# Mutating a minibinder against a Schaalia YbjN protein

The target was the YbjN domain-containing protein from Schaalia.

Target sequence: MWFRKKADAAEVTMPVTLDRLEEAMKRKEWSYERHENYLSSIFESFGTVIELGSENRFFSVYVWSSAYYDDGSRFDEALAWAEQWNENTIFGTARPYVDDDGDLMMRVDTSMLTLSGLSDEQLDEFLDIAIACGVQAVDAYVKDLGIEEKRRSESDD

Starting binder: MLEFFVELYKKDLNLEVIVSFKNDGNEYSFKVILDYDDDDDDDDDDDEEKIRLIKIKVYSVVKMFLKQLIFNGEEPSVEEIIKELRRHI

Structure prediction before any mutation:
Amino acid sequence: MWFRKKADAAEVTMPVTLDRLEEAMKRKEWSYERHENYLSSIFESFGTVIELGSENRFFSVYVWSSAYYDDGSRFDEALAWAEQWNENTIFGTARPYVDDDGDLMMRVDTSMLTLSGLSDEQLDEFLDIAIACGVQAVDAYVKDLGIEEKRRSESDD
Amino acid sequence: MLEFFVELYKKDLNLEVIVSFKNDGNEYSFKVILDYDDDDDDDDDDDEEKIRLIKIKVYSVVKMFLKQLIFNGEEPSVEEIIKELRRHI
Repeated sequence: MWFRKKADAAEVTMPVTLDRLEEAMKRKEWSYERHENYLSSIFESFGTVIELGSENRFFSVYVWSSAYYDDGSRFDEALAWAEQWNENTIFGTARPYVDDDGDLMMRVDTSMLTLSGLSDEQLDEFLDIAIACGVQAVDAYVKDLGIEEKRRSESDD
Repeated sequence: MLEFFVELYKKDLNLEVIVSFKNDGNEYSFKVILDYDDDDDDDDDDDEEKIRLIKIKVYSVVKMFLKQLIFNGEEPSVEEIIKELRRHI
């Protein structure tokens, strides 16, 4: 009797795990680095992180510009931009922050609960949408605030 | 068409969060009262910025549940949204 609950979870959808996120990256042929609880990737002018959140209850896809960032003194202007963006968007939530170097970044997150589970096809679709929406938001932010390109620091030794 | 709206109001030691969304003529709204960290020793300007940043967290949580509707066809549970908001705020 009670074995039927397990079969339903295994057949249709499964909880999202870091292993399943990594396999999705491989299916899409996206470059990435795996860490203990997140995957990171950089393509052209965008950085991305895919991370399991608090107690693995959700996962988040973060997108930001690796080539376009500004001075932390513009934080309030960036926050006002994010407020307008966030009111009109279902996929993606924009948040400005200032890093340790004083650089103003706009980071866009798209999150989903792990426990409802996704099929591999749904997971692949979600990741496509999350990246596309994140890139669109970052591009709009850069354009709307007139942010100039800055070279991303190379890894130093 | 899915439309949503989030408002935050500070009242004494609490933060009142009002969420509403509309899906194809059906409207849903709820209010949750959260404890607000009133442990600022300094000035009032930080409170306004903190509330604006909290609103971003509220957007993230609410949108997370709305994605369940889009991907799984499941209407969001107001009770579960409130529970998750209490964890993040």

All structures and binding effects described here were predicted by computation, and none was measured.

## The binder's helices and first strand

In round 1, Y59→F + E84→R took computed binding down, leaving the starting design as the current lead. The binder's F59 still lay against target N86 and E87 without its hydroxyl. On the second helix, however, E84 had formed a salt bridge with target R57, whereas R84 only grazed target F58. That charge reversal seemed the likelier cause, though it was not tested alone.

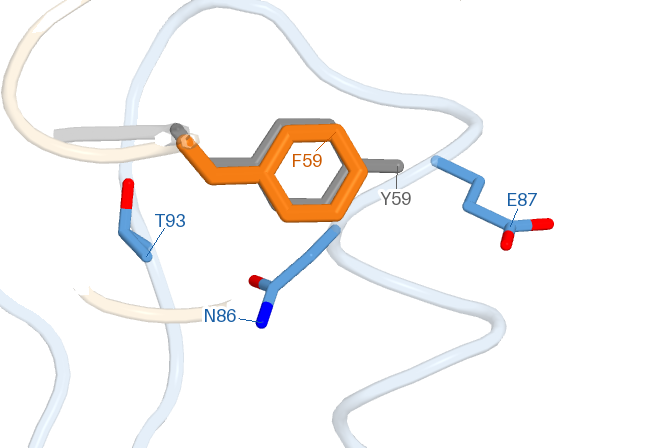
Y59→F beside target N86, E87 and T93, with the old side chain gray, the new one orange and target residues blue. Throughout, dashed lines are the polar contacts of just the one model drawn; the text follows the consensus of the predictions, so the two can differ.

Round 2 tried F4→Y + K57→Q, and computed binding hardly moved. On the binder's first strand, Y4 kept the ring's contacts with target T89 and I90 and added hydrogen bonds to the target backbone at N86 and T89. Binder Q57 hydrogen-bonded to target R95, which the lysine had only brushed. The new bonds may merely have repaid the cost of displacing water, and neither mutation was kept.

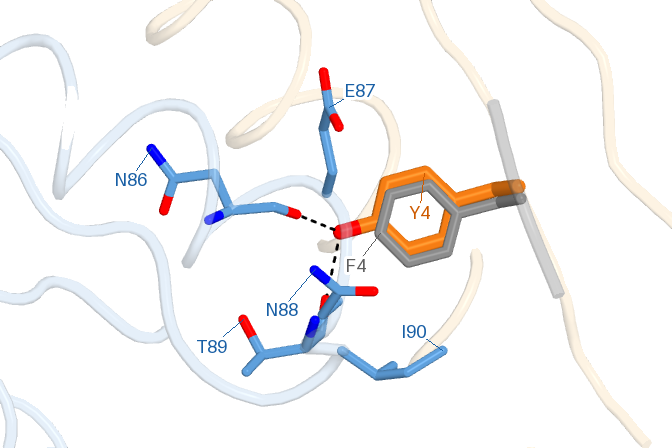
F4→Y beside the target stretch from N86 to I90.

With L53→F + S60→N in round 3, computed binding stayed about level, and the current lead stood. Both positions lay on the first helix, where F53 reached target F75 more fully than leucine had. Binder N60 hydrogen-bonded to target T93, replacing the serine's bond to target D109, which looked like an even trade.

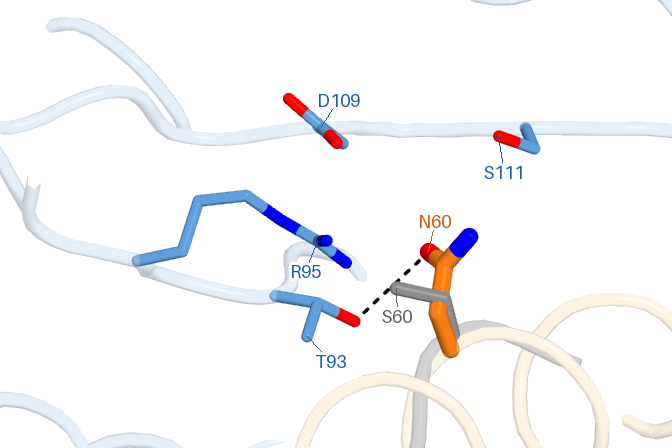
S60→N among target T93, R95, D109 and S111.

Round 4, L53→H + Q68→N, sent computed binding down and was discarded. Binder H53 remained marginal to the interface. The shorter N68 preserved the hydrogen bond to target S116 but no longer rested against target L113, so lost packing may have contributed.

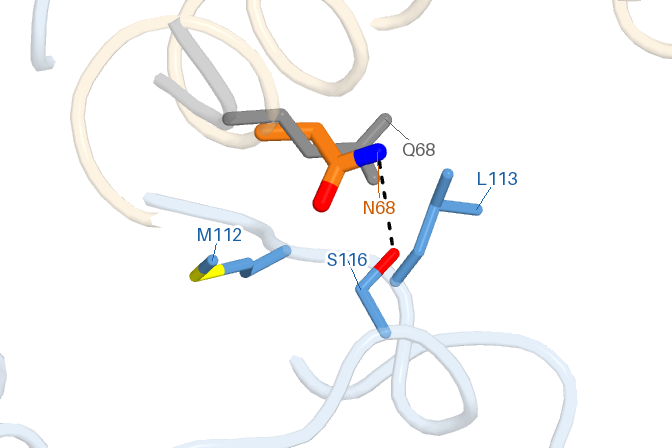
Q68→N near target M112, L113 and S116.

## The target's acidic helix

After R52→Y + K55→V in round 5, computed binding went down sharply, and the pair was dropped. The binder's R52 had formed salt bridges with target D76 and E83 while lying across L79. Tyrosine contacted target F75 and L79 but offered the acids no countercharge. Binder V55 lost the lysine's faint contact with target E87. Together the mutations stripped positive charge from beside an acidic helix, a plausible reason for the fall.

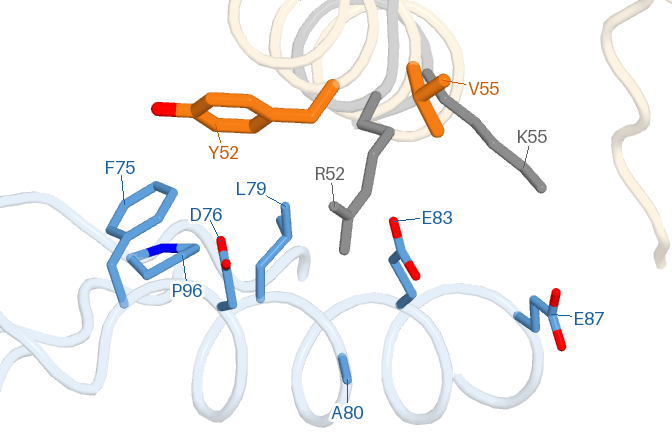
R52→Y + K55→V facing target F75, D76, L79, E83 and E87.

Round 6 combined R52→H + S60→T, and computed binding went down. Binder H52 touched target L79 and hydrogen-bonded to E83, but the salt bridges were gone. Binder T60 lost the hydrogen bond to target D109. Either loss could have mattered, and the current lead was unchanged.

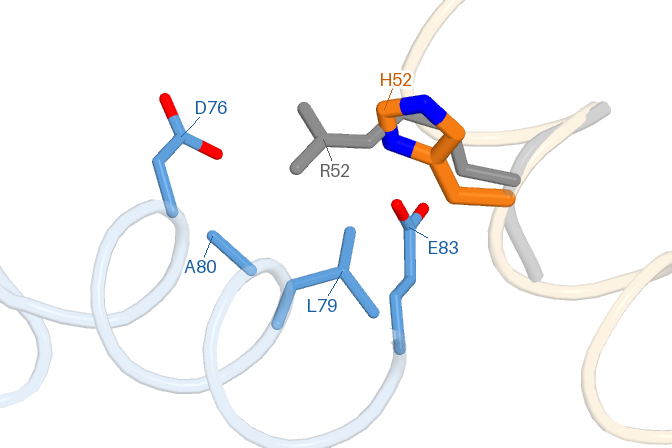
R52→H beside target D76, L79 and E83.

## The periphery and center of the interface

In round 7, D42→Y + I81→L brought computed binding up, and this design became the current lead. Neither binder position, 42 in a loop or 81 on the second helix, made a lasting target contact before or after. The contacts did not explain the gain, and an effect on the binder's own fold was only a possibility.

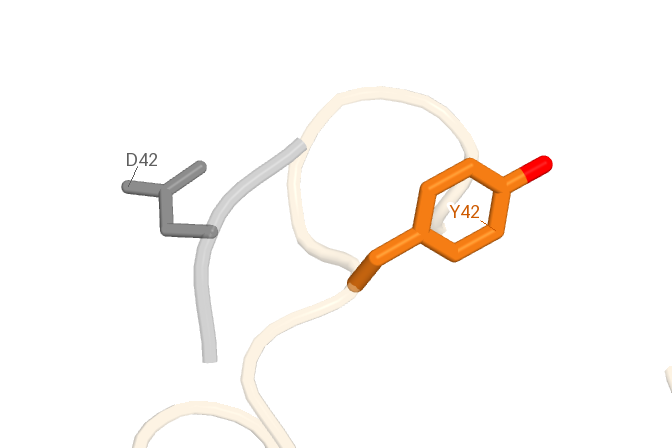
D42→Y, with the old binder laid onto the new pose and no target residue close enough to draw.

Round 8 introduced N26→Y + M64→P, with essentially no change in computed binding, and was not carried forward. Binder position 26, on the third strand, stayed clear of the target. P64 occupied the methionine's largely hydrophobic patch of target F58, S111, M112 and L113. Proline usually strains a helix, and neighboring contacts did shift, but the prediction tolerated it.

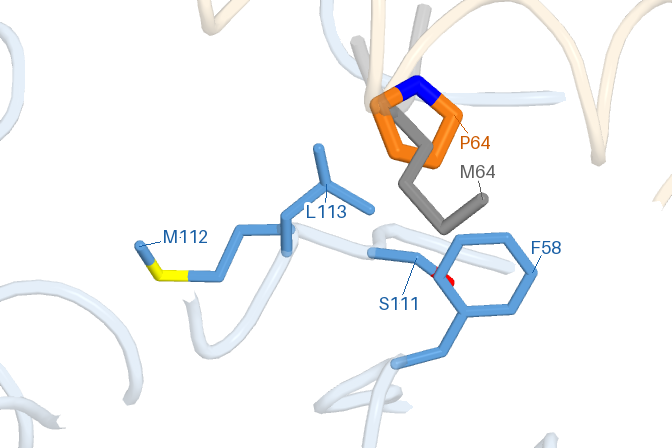
M64→P against target F58, S111, M112 and L113.

Y59→K + M64→F, in round 9, drove computed binding far down and was set aside. The complex could not be modelled reliably, so the new contacts were unknown. Lysine may have poorly replaced the ring lying on target N86 and E87, or a rigid phenylalanine may have crowded the methionine's site.

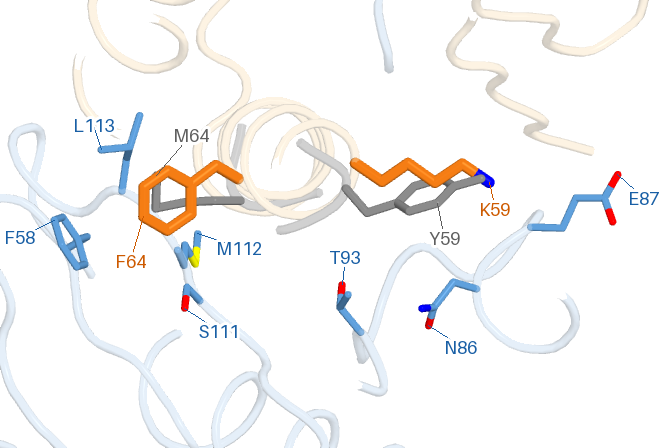
Y59→K + M64→F with target F58, N86, E87, M112 and L113.

For round 10 the mutations were E75→K + R87→K, and computed binding went down, so neither was retained. Binder loop position 75 lost its contact with target W2. Binder K87 remained near the like charge of target R57 without the arginine's packing, and binder H88 came away from target F58. The pair apparently gave up contact without relieving repulsion.

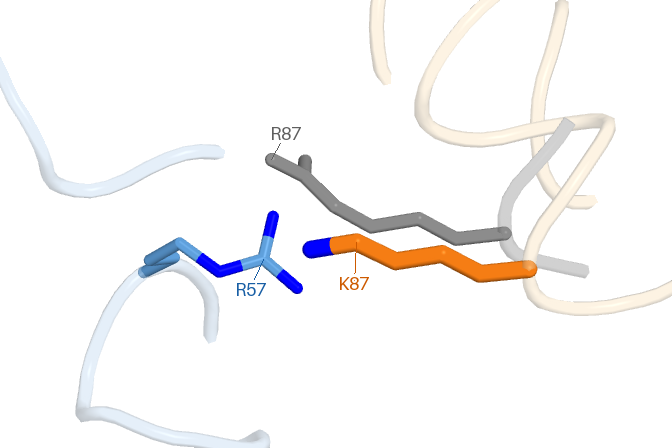
R87→K next to target R57.

Round 11, I56→V + L69→A, also moved computed binding down and left the current lead in place. Binder V56 still met target R95, and position 69 had no stable target contact in either form. Smaller side chains may have loosened support for the first helix, since binder I70 lost touch with target F91.

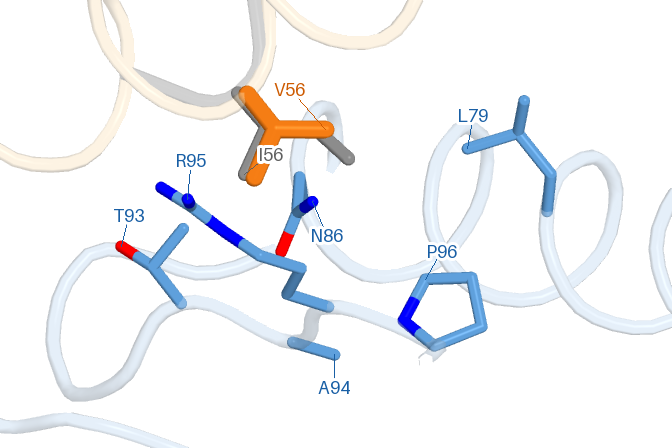
I56→V near target L79, T93 and R95.

## Along the binder's first helix

With S60→I + E74→K in round 12, computed binding went down steeply, and both were discarded. Binder I60 pressed against target T93 and D109, placing a hydrocarbon beside a carboxylate that had accepted the serine's hydrogen bond. That was probably costly, although binder loop position 74 also lost a glancing contact with target K5, and binder R52 lost its bridge to target D76.

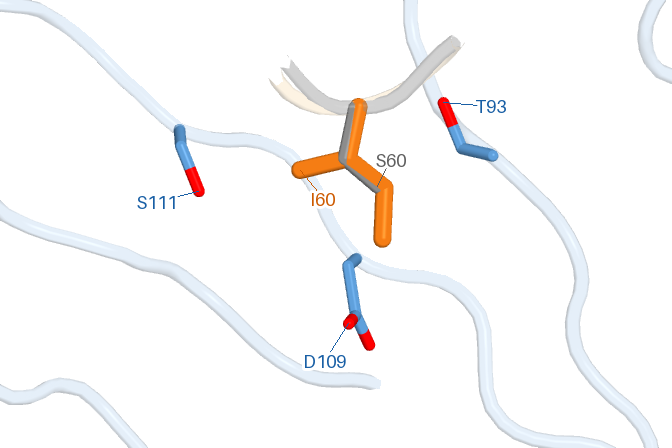
S60→I beside target T93, D109 and S111.

Round 13 paired R52→Y + I70→A, and computed binding went a long way down. Binder Y52 retained contact with target L79 but neither salt bridge. Binder A70 touched target W2 instead of F91, while binder F4 left target T89 and I90. The current lead held, and this second large fall with tyrosine at 52 strengthened the suspicion against it.

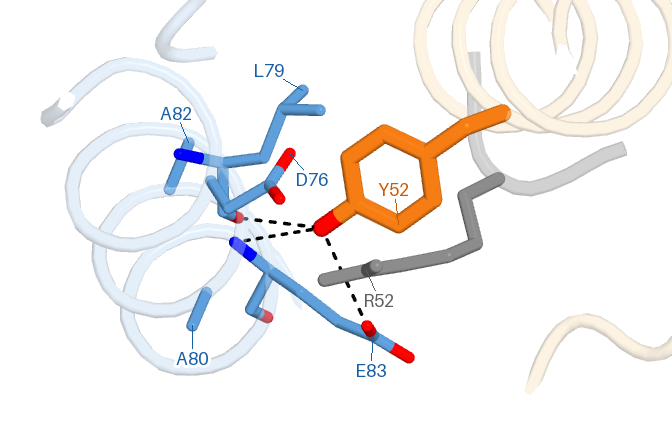
R52→Y facing target D76, L79 and E83.

R52→E + L66→K took computed binding down in round 14 and was not kept. Binder E52 put a negative charge near target E83, while position 66 stayed off the target. Reversing the charge cost less than either tyrosine pair, so charge at 52 alone could not account for the size of these losses. A new hydrogen bond from binder Y59 to target E83 may have softened this one.

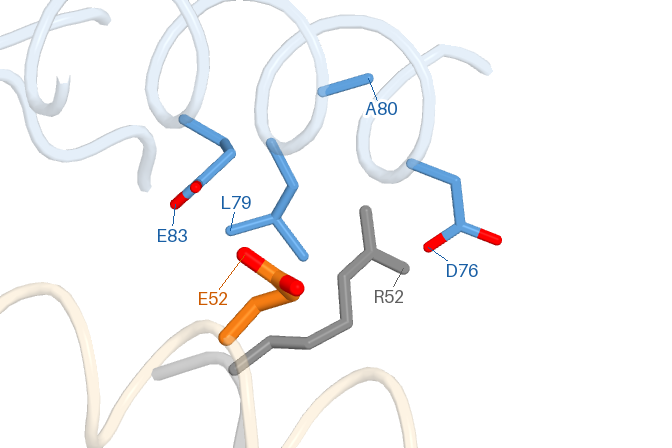
R52→E near target D76, L79 and E83.

In round 15, S60→K + K67→I sent computed binding up, and both joined the current lead. Where serine had hydrogen-bonded to target D109, binder K60 formed a salt bridge, also contacting target F58 and hydrogen-bonding to the target's own S60. Binder I67 gave up the lysine's hydrogen bond to the target's I90 backbone and its contact with T110, but stayed among target F91, M112 and F126. The likely logic was charge added beside an acid and removed from a hydrophobic pocket, though the contributions could not be separated.

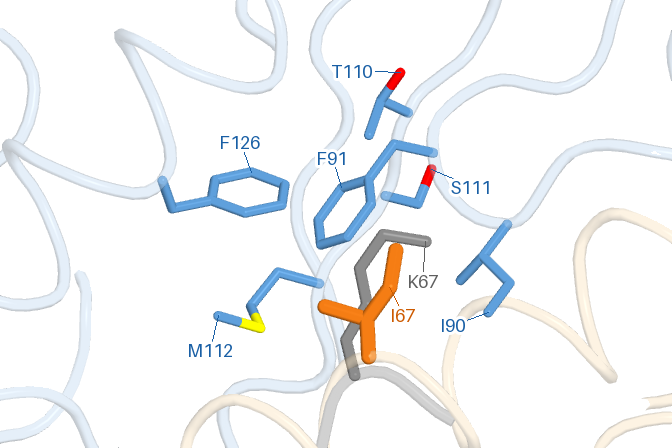
K67→I among target I90, F91, M112 and F126.

Round 16 tested E7→K + H88→N, and computed binding was little changed, so the current lead stayed. Position 7, on the binder's first strand, made no persistent target contact either way. Binder N88 lost the histidine's contact with target F58, suggesting that this contact contributed little.

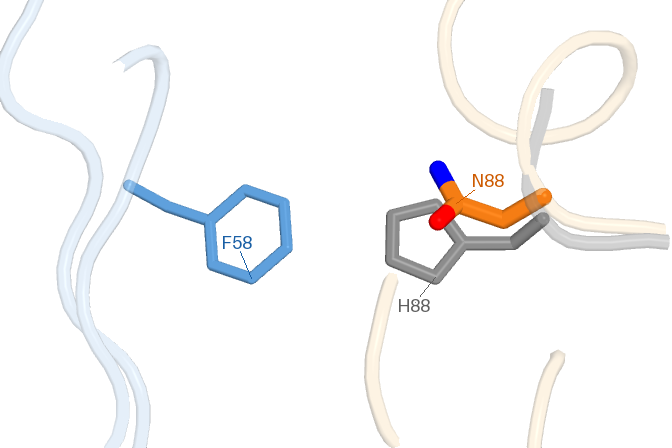
H88→N near target F58.

## The interface as a whole

The best design came from round 15 and carried D42→Y + S60→K + K67→I + I81→L. Its computed binding was higher than the start's, and its interface was confidently predicted.

Final binder: MLEFFVELYKKDLNLEVIVSFKNDGNEYSFKVILDYDDDDDYDDDDDEEKIRLIKIKVYKVVKMFLIQLIFNGEEPSVEELIKELRRHI

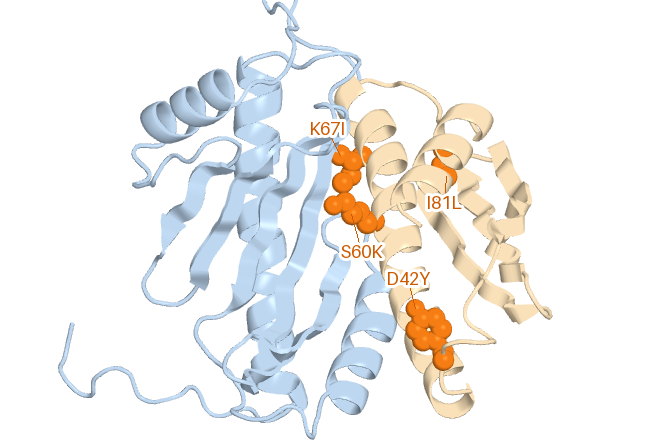
The final complex, with the target pale blue, the binder pale orange and side chains that differ from the start as orange spheres.

Because mutations came in pairs, preferences at single positions remained inferences. The predictions favored a first helix presenting positive charge to the target's acids, with arginine at 52 for D76 and E83 and lysine at 60 for D109. Further along, they favored hydrophobic binder residues M64, I67, I70 and F71 over the target surface formed by F58, F91, M112, L113 and F126. Binder Y59 covered target N86 and E87, binder K63 hydrogen-bonded to the target backbone, and binder Q68 reached target L113. At the flanks, an aromatic ring at binder position 4 met target I90, and an acid at 84 paired with target R57.

The predictions disfavored designs that replaced the binder's R52, put branched threonine or isoleucine at 60, reversed the charge at 84, or combined K59 with F64. Pairs that shortened side chains at 56 and 68 to 70 also fared worse, while extra hydrogen bonds from positions 4 and 57 brought no computed gain.